The target is the L-rhamnose operon transcriptional activator RhaR, from Gammaproteobacteria.

Target sequence: MLLVKEFLDDFPQADVSLEELAQLAGLSPFHLVRTFQKQFGLPPHAYQIQARLRLAKTLLKQGVSISETAQECGFHDQSHLHRHFKKALGITPKQYARP

Starting nanobody, numbered sequentially rather than by an antibody scheme: QVQLVESGGGLVQAGGSLRLSCAASGFTDNNYSMWWYRQAPGKEREWVAAISSSGILTWYADSVKGRFTISRDNAKNTVYLQMNSLKPEDTAVYYCNVRKRISSDDYEIYWGQGTQVTVSA

Predicted structure:
């Protein structure tokens, strides 16, 4: 489970399947989701969205554009980043970049 | 002061090989991921290969999978990109990138200045 967490923390933008993560852990996809959620509090894909948002926060504070931030973090576009960012943090990426 | 210095770029014919190096200095430990990005003229910067902080995990873009190999030598704080079977499409400036997680909610991110790789037909 630590190796799957390391993957998601270190490679948040990777387009990785549940099956690939399960193979990394030596588990079935069902057992991976259950065990990961028990240990870390959320399913692997939800954890990856949080990891992507953590990277996005750093990039925005460094002055990276919203468009470039979305691409770098593995979001499809600015709208995709905006929806997840606002859902998780309660403010838009633009508001976060302007403290 | 953190510095990333890339080397190993140059001109090579299609089908040839190059080995890029990125020497990292100014870090107090090896607990950071290392990445290679590239940017061709008129295109956006794209990642091509990554290696995890432990060195156990690697990840490759589909366009380079099977041709490029990333590795790291923690004793030298250096990441390598072995590039084989090079194609003209691989022509770009190649950048080293380091990502160090400093807390549960924060990263330090550093970029090198880049090294030019040119692959002639």
């Amino acid at each position: 489970m630590l190796l799957v967490k390391e993957f998601l923390d270190d490679f948040p933008q990777a387009d990785v399947s549940l099956e690939e993560l399960a193979q990394l852990a030596g588990l079935s996809p069902f057992h991976l989701v259950r065990t990961f959620q028990k240990q870390f509090g959320l399913p692997p894909h939800a954890y990856q969205i949080q990891a992507r948002l953590r990277l996005a926060k750093t990039l925005l504070k460094q002055g990276v554009s919203i468009s470039e931030t979305a691409q770098e973090c593995g979001f499809h576009d600015q709208s995709h980043l905006h929806r997840h960012f606002k859902k998780a943090l309660g403010i838009t990426p633009k508001q976060y970049a302007r403290p | 002061q953190v510095q990333l210095v890339e080397s190993g770029g140059g001109l090579v014919q299609a089908g040839g090989s190059l080995r890029l190096s990125c020497a990292a200095s100014g870090f107090t430990d090896n607990n950071y991921s290392m990445w290679w990005y590239r940017q061709a003229p008129g295109k956006e910067r794209e990642w091509v290969a990554a290696i995890s902080s432990s060195g156990i995990l690697t990840w490759y873009a589909d366009s380079v999978k099977g041709r490029f190999t990333i590795s790291r030598d923690n004793a030298k704080n250096t990441v390598y990109l072995q590039m084989n079977s090079l194609k003209p499409e691989d022509t770009a400036v190649y950048y080293c990138n380091v990502r160090k997680r400093i807390s549960s909610d924060d990263y330090e991110i550093y970029w090198g200045q880049g090294t030019q790789v040119t692959v002639s037909a």

All structures and outcomes here are computed predictions, not measurements.

## Mutant 1: S53R + R99Q

In the starting nanobody, S53 of CDR2 hydrogen-bonds to target D10, while R99 of CDR3 hydrogen-bonds to target Q13 and forms a salt bridge with target E72. S53R + R99Q is predicted to stabilize the complex and becomes the parent, the design on which further substitutions are made.

R53 keeps a backbone hydrogen bond to target D10, adds a salt bridge to it and lies against target E6. Q99 only grazes the target, and both it and binder Y37 lose contact with target E72. Fuller coverage of the acidic patch may outweigh that loss, but neither substitution can be credited alone.

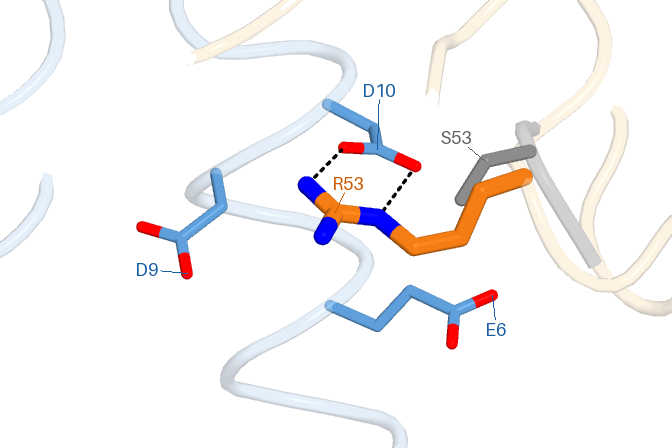
S53R, with the old side chain in gray, the new one in orange and target E6, D9 and D10 in blue. Dashes in these pictures mark polar contacts in a single prediction; the text goes by what most predictions agree on, which may be fewer bonds.

## Mutant 2: W59L

W59L replaces a CDR2 tryptophan that rests on target F7, F11, A14 and V16. The modelled interaction gets stronger, and the substitution is carried forward. Leucine retains only the contacts with the phenylalanines, so it may fit this hydrophobic patch more comfortably than the bulky indole, despite covering less of it.

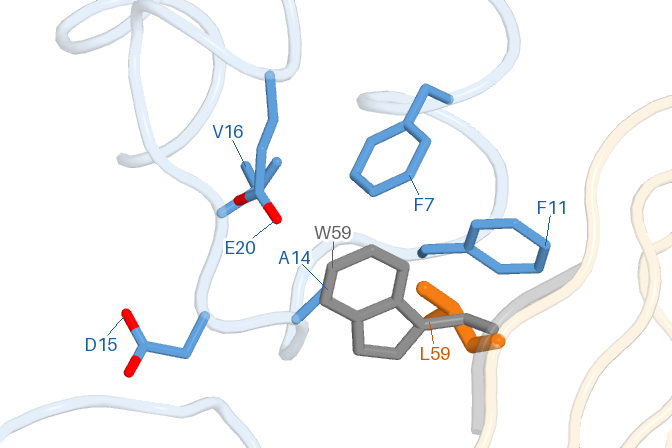
W59L beside target F7, F11, A14 and V16.

## Mutant 3: D106Q + E108T

D106Q + E108T removes two negative charges from CDR3, where D106 brushes target R54 and E108 has no steady partner. Predicted stability is essentially unchanged, and the parent stays. Both new side chains remain peripheral, which probably explains the indifference. A new salt bridge from binder D105 to target K57 brings no evident gain.

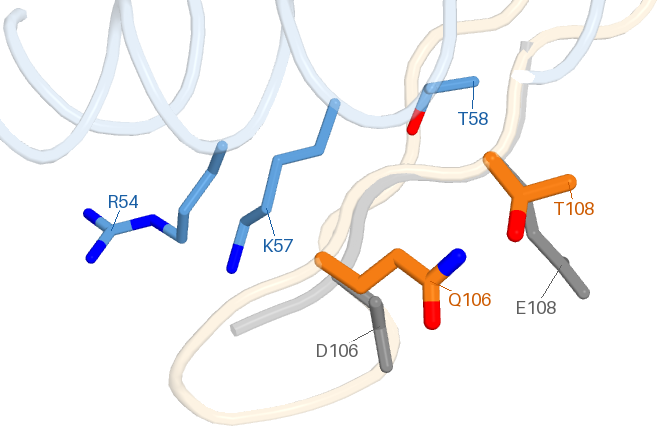
D106Q + E108T near target R54, K57 and T58.

## Mutant 4: Q99D + D105E

In the current parent, Q99 hydrogen-bonds to target Q13, and D105 makes a backbone hydrogen bond with target K57. The predicted effect of Q99D + D105E is negative. E105 adds a salt bridge to target K57, but the shorter D99 loses the bond to Q13. That loss may be the larger effect, although the substitutions are not separated.

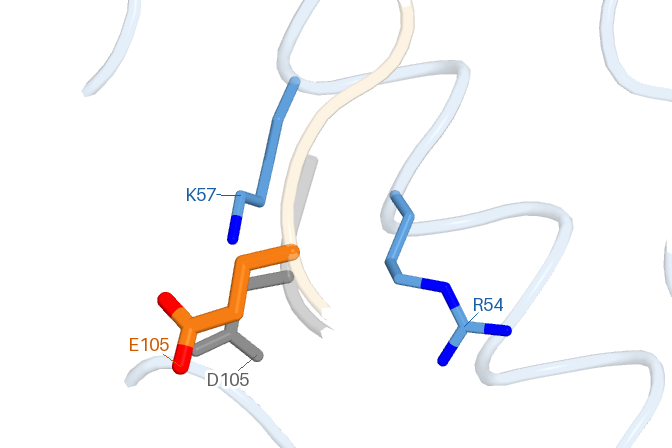
D105E with target R54 and K57.

## Mutant 5: S33D + T58I

S33 of CDR1 sits against target D10 and hydrogen-bonds to its backbone, while the binder's T58 lightly touches target F11. S33D + T58I is predicted to destabilize the complex severely. The nanobody can no longer be placed reliably, so its new contacts are unknown. Repulsion between D33 and target D10 is plausible, but T58I may contribute.

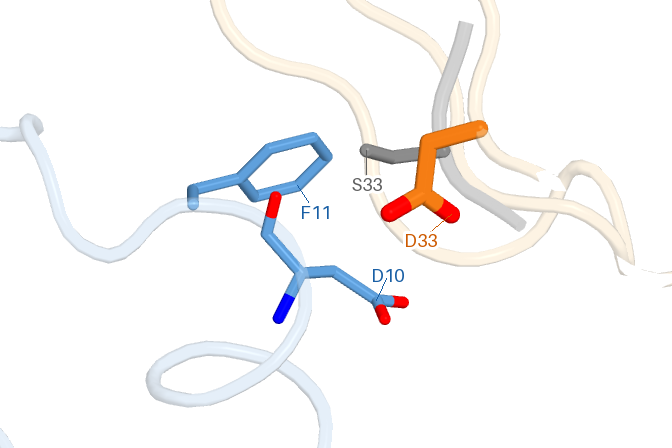
S33D beside target D10 and F11.

## Mutant 6: I51L + R53K

I51L + R53K makes two conservative changes in CDR2, where I51 skims target F11 and R53 lies across target E6 and D10. The modelled interaction gets weaker. Both new residues reproduce the old contacts, including the salt bridge to D10. The cost may be indirect, since binder S33 loses its hydrogen bond and binder L59 shifts from target F7 to A14.

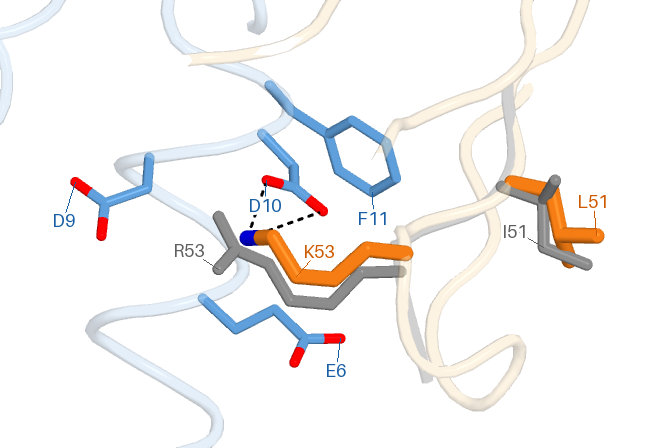
I51L + R53K with target E6, D9, D10 and F11.

## Mutant 7: L57V + R101Y

Binder L57 nestles among target L3, E6, F7, F11 and L24. Binder R101 forms a salt bridge with target D9 and a hydrogen bond with target Y47, but lies near the target's positive K5 and R54. L57V + R101Y is predicted to destabilize the complex.

V57 no longer reaches target L3 or E6, and Y101 rests against target D9 and R54 without the former polar bonds. An underfilled hydrophobic site is a likely cost, though the tyrosine's share is unknown.

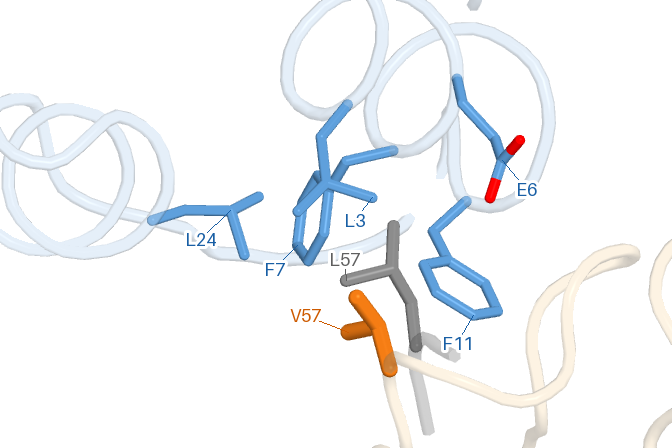
L57V among target L3, E6, F7, F11 and L24.

## Mutant 8: S54Y + S104W

S54Y + S104W enlarges two binder serines: S54, hydrogen-bonded to target E6, and S104, linked to target R54 by a backbone hydrogen bond. The predicted effect is strongly negative. Both bonds disappear, with Y54 merely leaning on E6 and W104 hardly meeting the target. Binder R53 also loses its close packing, suggesting that the added bulk disturbs the fit.

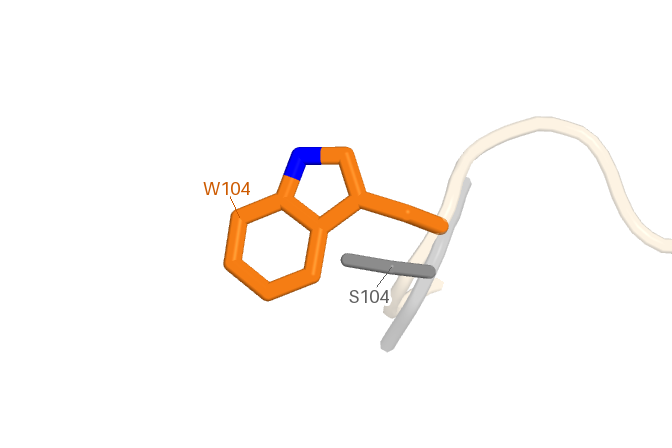
S104W, with no target residue close enough to be drawn.

## Mutant 9: L57I

L57I reshapes the binder leucine that contacts target L3, E6, F7, F11 and L24. The modelled interaction holds steady, and the parent is retained. Isoleucine gives up E6 but keeps every hydrophobic partner, so nonpolar reach seems to matter more here than the position of the branch.

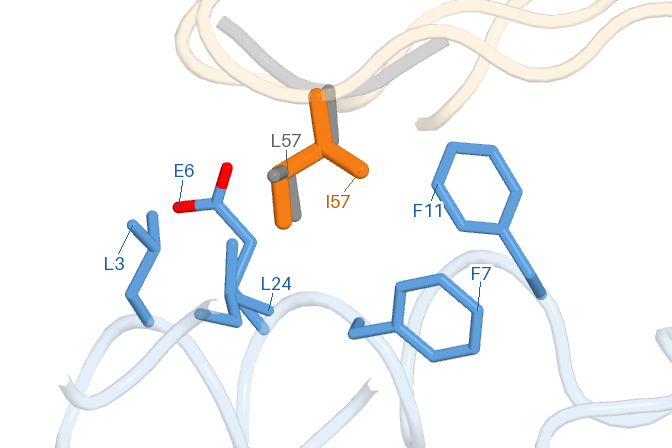
L57I among target L3, E6, F7, F11 and L24.

## Mutant 10: E108T

E108T, now on its own, replaces a binder glutamate with no lasting target contact. Its predicted effect is neutral, and it is not kept. Threonine only brushes target T58, consistent with a position that contributes little to recognition.

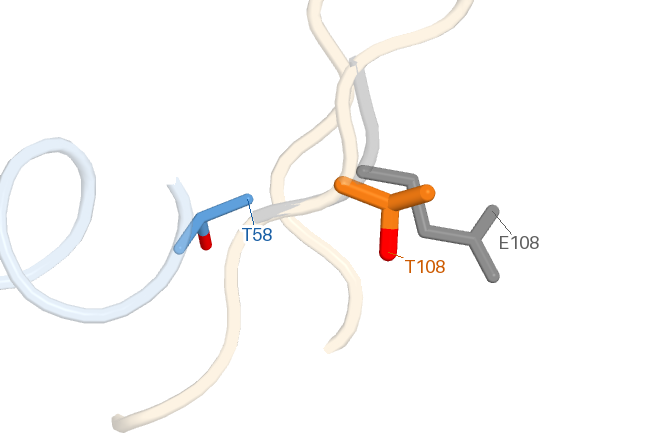
E108T near target T58.

## Mutant 11: S52I + Y107F

Binder S52 hydrogen-bonds to target E6 and is tucked against target D10 and F11. Binder Y107 lies on target R54 and L55, with hydrogen bonds to the backbone of target D9 and to target T58. With S52I + Y107F, the modelled interaction gets much weaker, and no dependable arrangement of the complex emerges. Each substitution removes a hydroxyl, and isoleucine may also crowd a tight site, so either could be responsible.

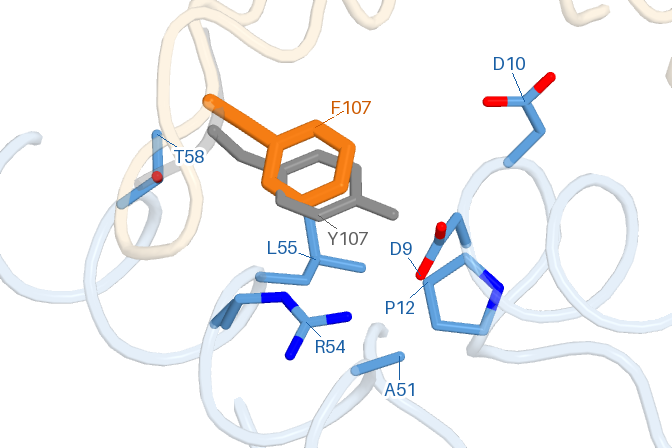
Y107F with target D9, P12, R54, L55 and T58.

## Mutant 12: S52N + L59Y

S52N + L59Y alters the binder serine bonded to target E6 and the binder leucine covering target F7 and F11. A large destabilization is predicted, and the binding geometry is too uncertain to interpret. Both positions may have limited room, which would agree with S52I + Y107F and with the advantage of leucine over tryptophan at 59.

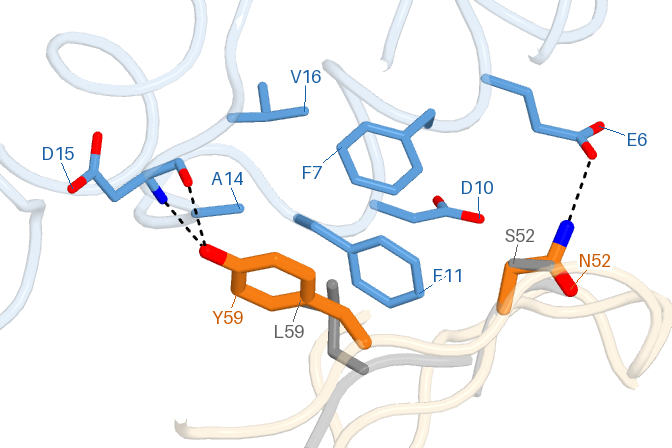
S52N + L59Y near target E6, F7, D10 and F11.

## Mutant 13: R53Y

R53Y replaces the binder arginine that touches target E6 and forms a salt bridge with target D10. The complex is predicted to be about as stable as before, so arginine stays. Tyrosine preserves the E6 contact and the backbone hydrogen bond to D10. The salt bridge therefore appears dispensable, although a new one between binder D106 and target K57 may compensate.

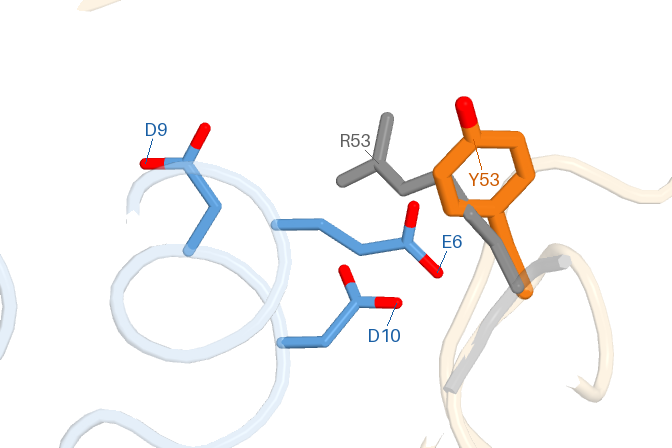
R53Y beside target E6, D9 and D10.

## Mutant 14: R53H + S54R

Binder R53 spans target E6 and D10, and its neighbour S54 hydrogen-bonds to E6. R53H + S54R has a negative predicted effect. Histidine still touches both acids and hydrogen-bonds to D10, while the new arginine trades serine's hydrogen bond for a salt bridge. Because position 53 tolerates tyrosine, suspicion falls on S54R: a short hydroxyl may suit this spot better than a long, charged chain.

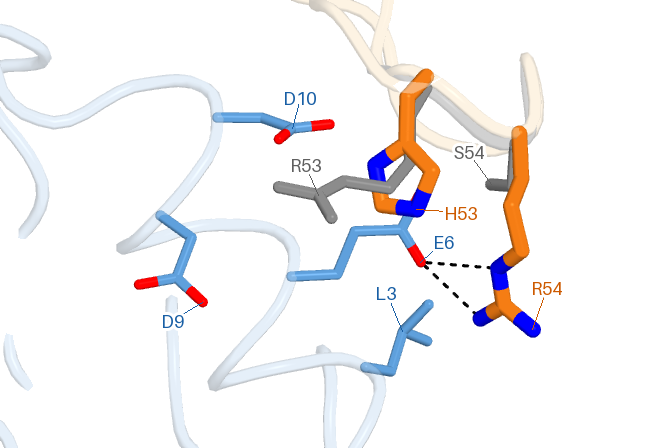
R53H + S54R with target L3, E6, D9 and D10.

## Mutant 15: D105W

Binder D105 meets target K57 through a backbone hydrogen bond. D105W leaves the modelled interaction much the same and is not adopted. The bond survives, as a main-chain interaction can when the side chain changes, and the indole's added contact with target Q50 yields no clear benefit.

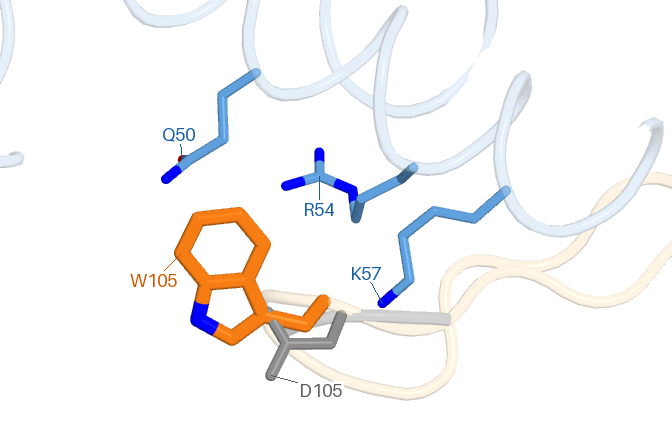
D105W near target Q50, R54 and K57.

## Mutant 16: R101G + D106Q

Binder R101 bonds to target D9 and Y47 while lying close to target K5 and R54; binder D106 just reaches R54. R101G + D106Q is predicted to stabilize the complex and becomes the parent.

Glycine makes no steady target contact, and Q106 remains marginal. Since D106Q has no apparent effect in mutant 3, R101G is the likelier cause. Relief of charge repulsion or crowding may be worth more than the lost bonds. Tyrosine also removes the charge in mutant 7, but it is bulky and comes paired with L57V.

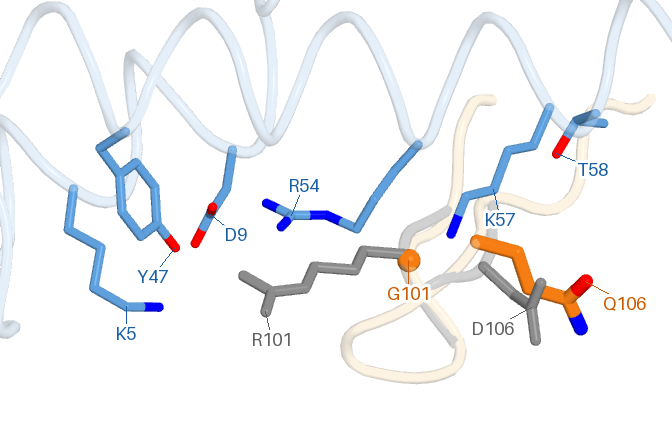
R101G + D106Q with target K5, D9, Y47, R54 and T58.

## Mutant 17: S33A

S33A removes the binder hydroxyl that bonds to the backbone of target D10. No appreciable change in stability is predicted, and serine remains. Alanine fits against target D10 and F11, suggesting that small size counts for more here than the hydrogen bond.

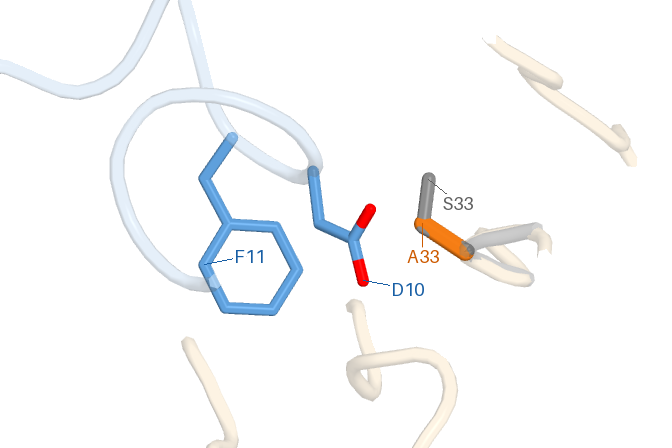
S33A beside target D10 and F11.

## Mutant 18: S33V + Q99N

S33V + Q99N changes the binder residues that hydrogen-bond to target D10 and Q13, respectively. The modelled interaction becomes far weaker. V33 contacts target D10 and F11, N99 falls short of bonding to Q13, and CDR2 loses some packing against target L3 and E6. Branched valine may push that loop aside, while shortening residue 99 may add a cost of its own.

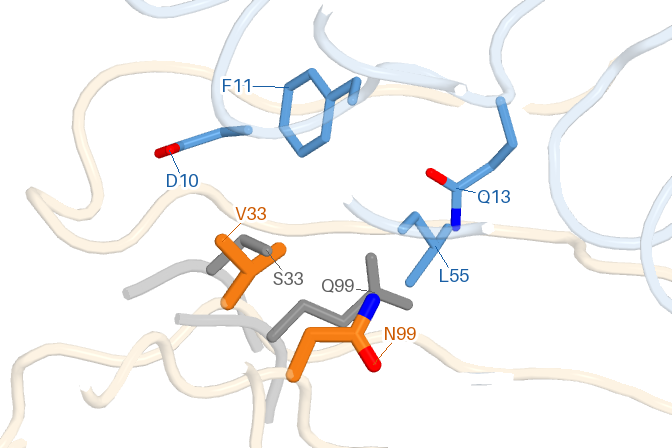
S33V + Q99N with target D10, F11, Q13 and L55.

## What the target asks of a binder

The best design is mutant 16, which carries S53R + W59L + R99Q + R101G + D106Q. Its interface is modelled with confidence, and its predicted interaction is far stronger than that of the starting nanobody.

Final sequence: QVQLVESGGGLVQAGGSLRLSCAASGFTDNNYSMWWYRQAPGKEREWVAAISRSGILTLYADSVKGRFTISRDNAKNTVYLQMNSLKPEDTAVYYCNVQKGISSDQYEIYWGQGTQVTVSA

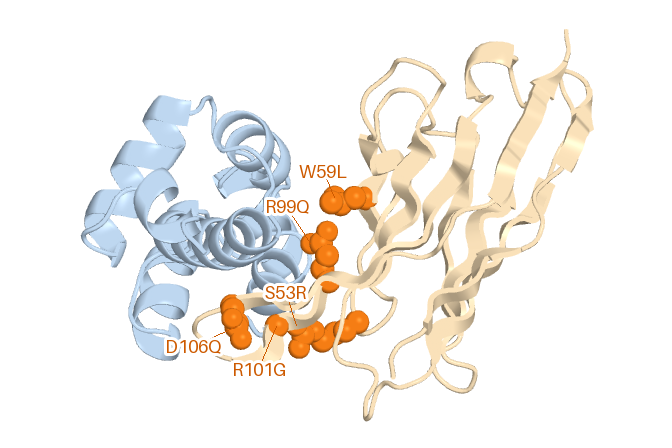
The final complex, with the target in pale blue, the binder in pale orange and the side chains that differ from the start as orange spheres.

The predictions favor a close hydrophobic fit around target L3, F7, F11 and L24, supplied by binder W35, A50, I56, L57 and L59. Leucine or isoleucine serves at 57, and leucine is preferred to tryptophan at 59. Against the target's acidic E6 and D10, they favor serines at binder positions 52 and 54, serine or alanine at 33, and arginine or tyrosine at 53.

In CDR3, the favored arrangement has glutamine at 99 reaching target Q13, glycine at 101, and Y107 and I109 lying along the target helix that bears L55 and T58. Binder positions 105, 106 and 108 appear tolerant.

The predictions argue against bulk at binder positions 52 and 54, a branched or acidic residue at 33, shorter side chains at 57 and 99, and a positive charge at 101. These cautions rest on paired substitutions, so each is an inference. Extra salt bridges are no reliable route to a stronger modelled interaction, and side chains sized to their sites appear to matter more.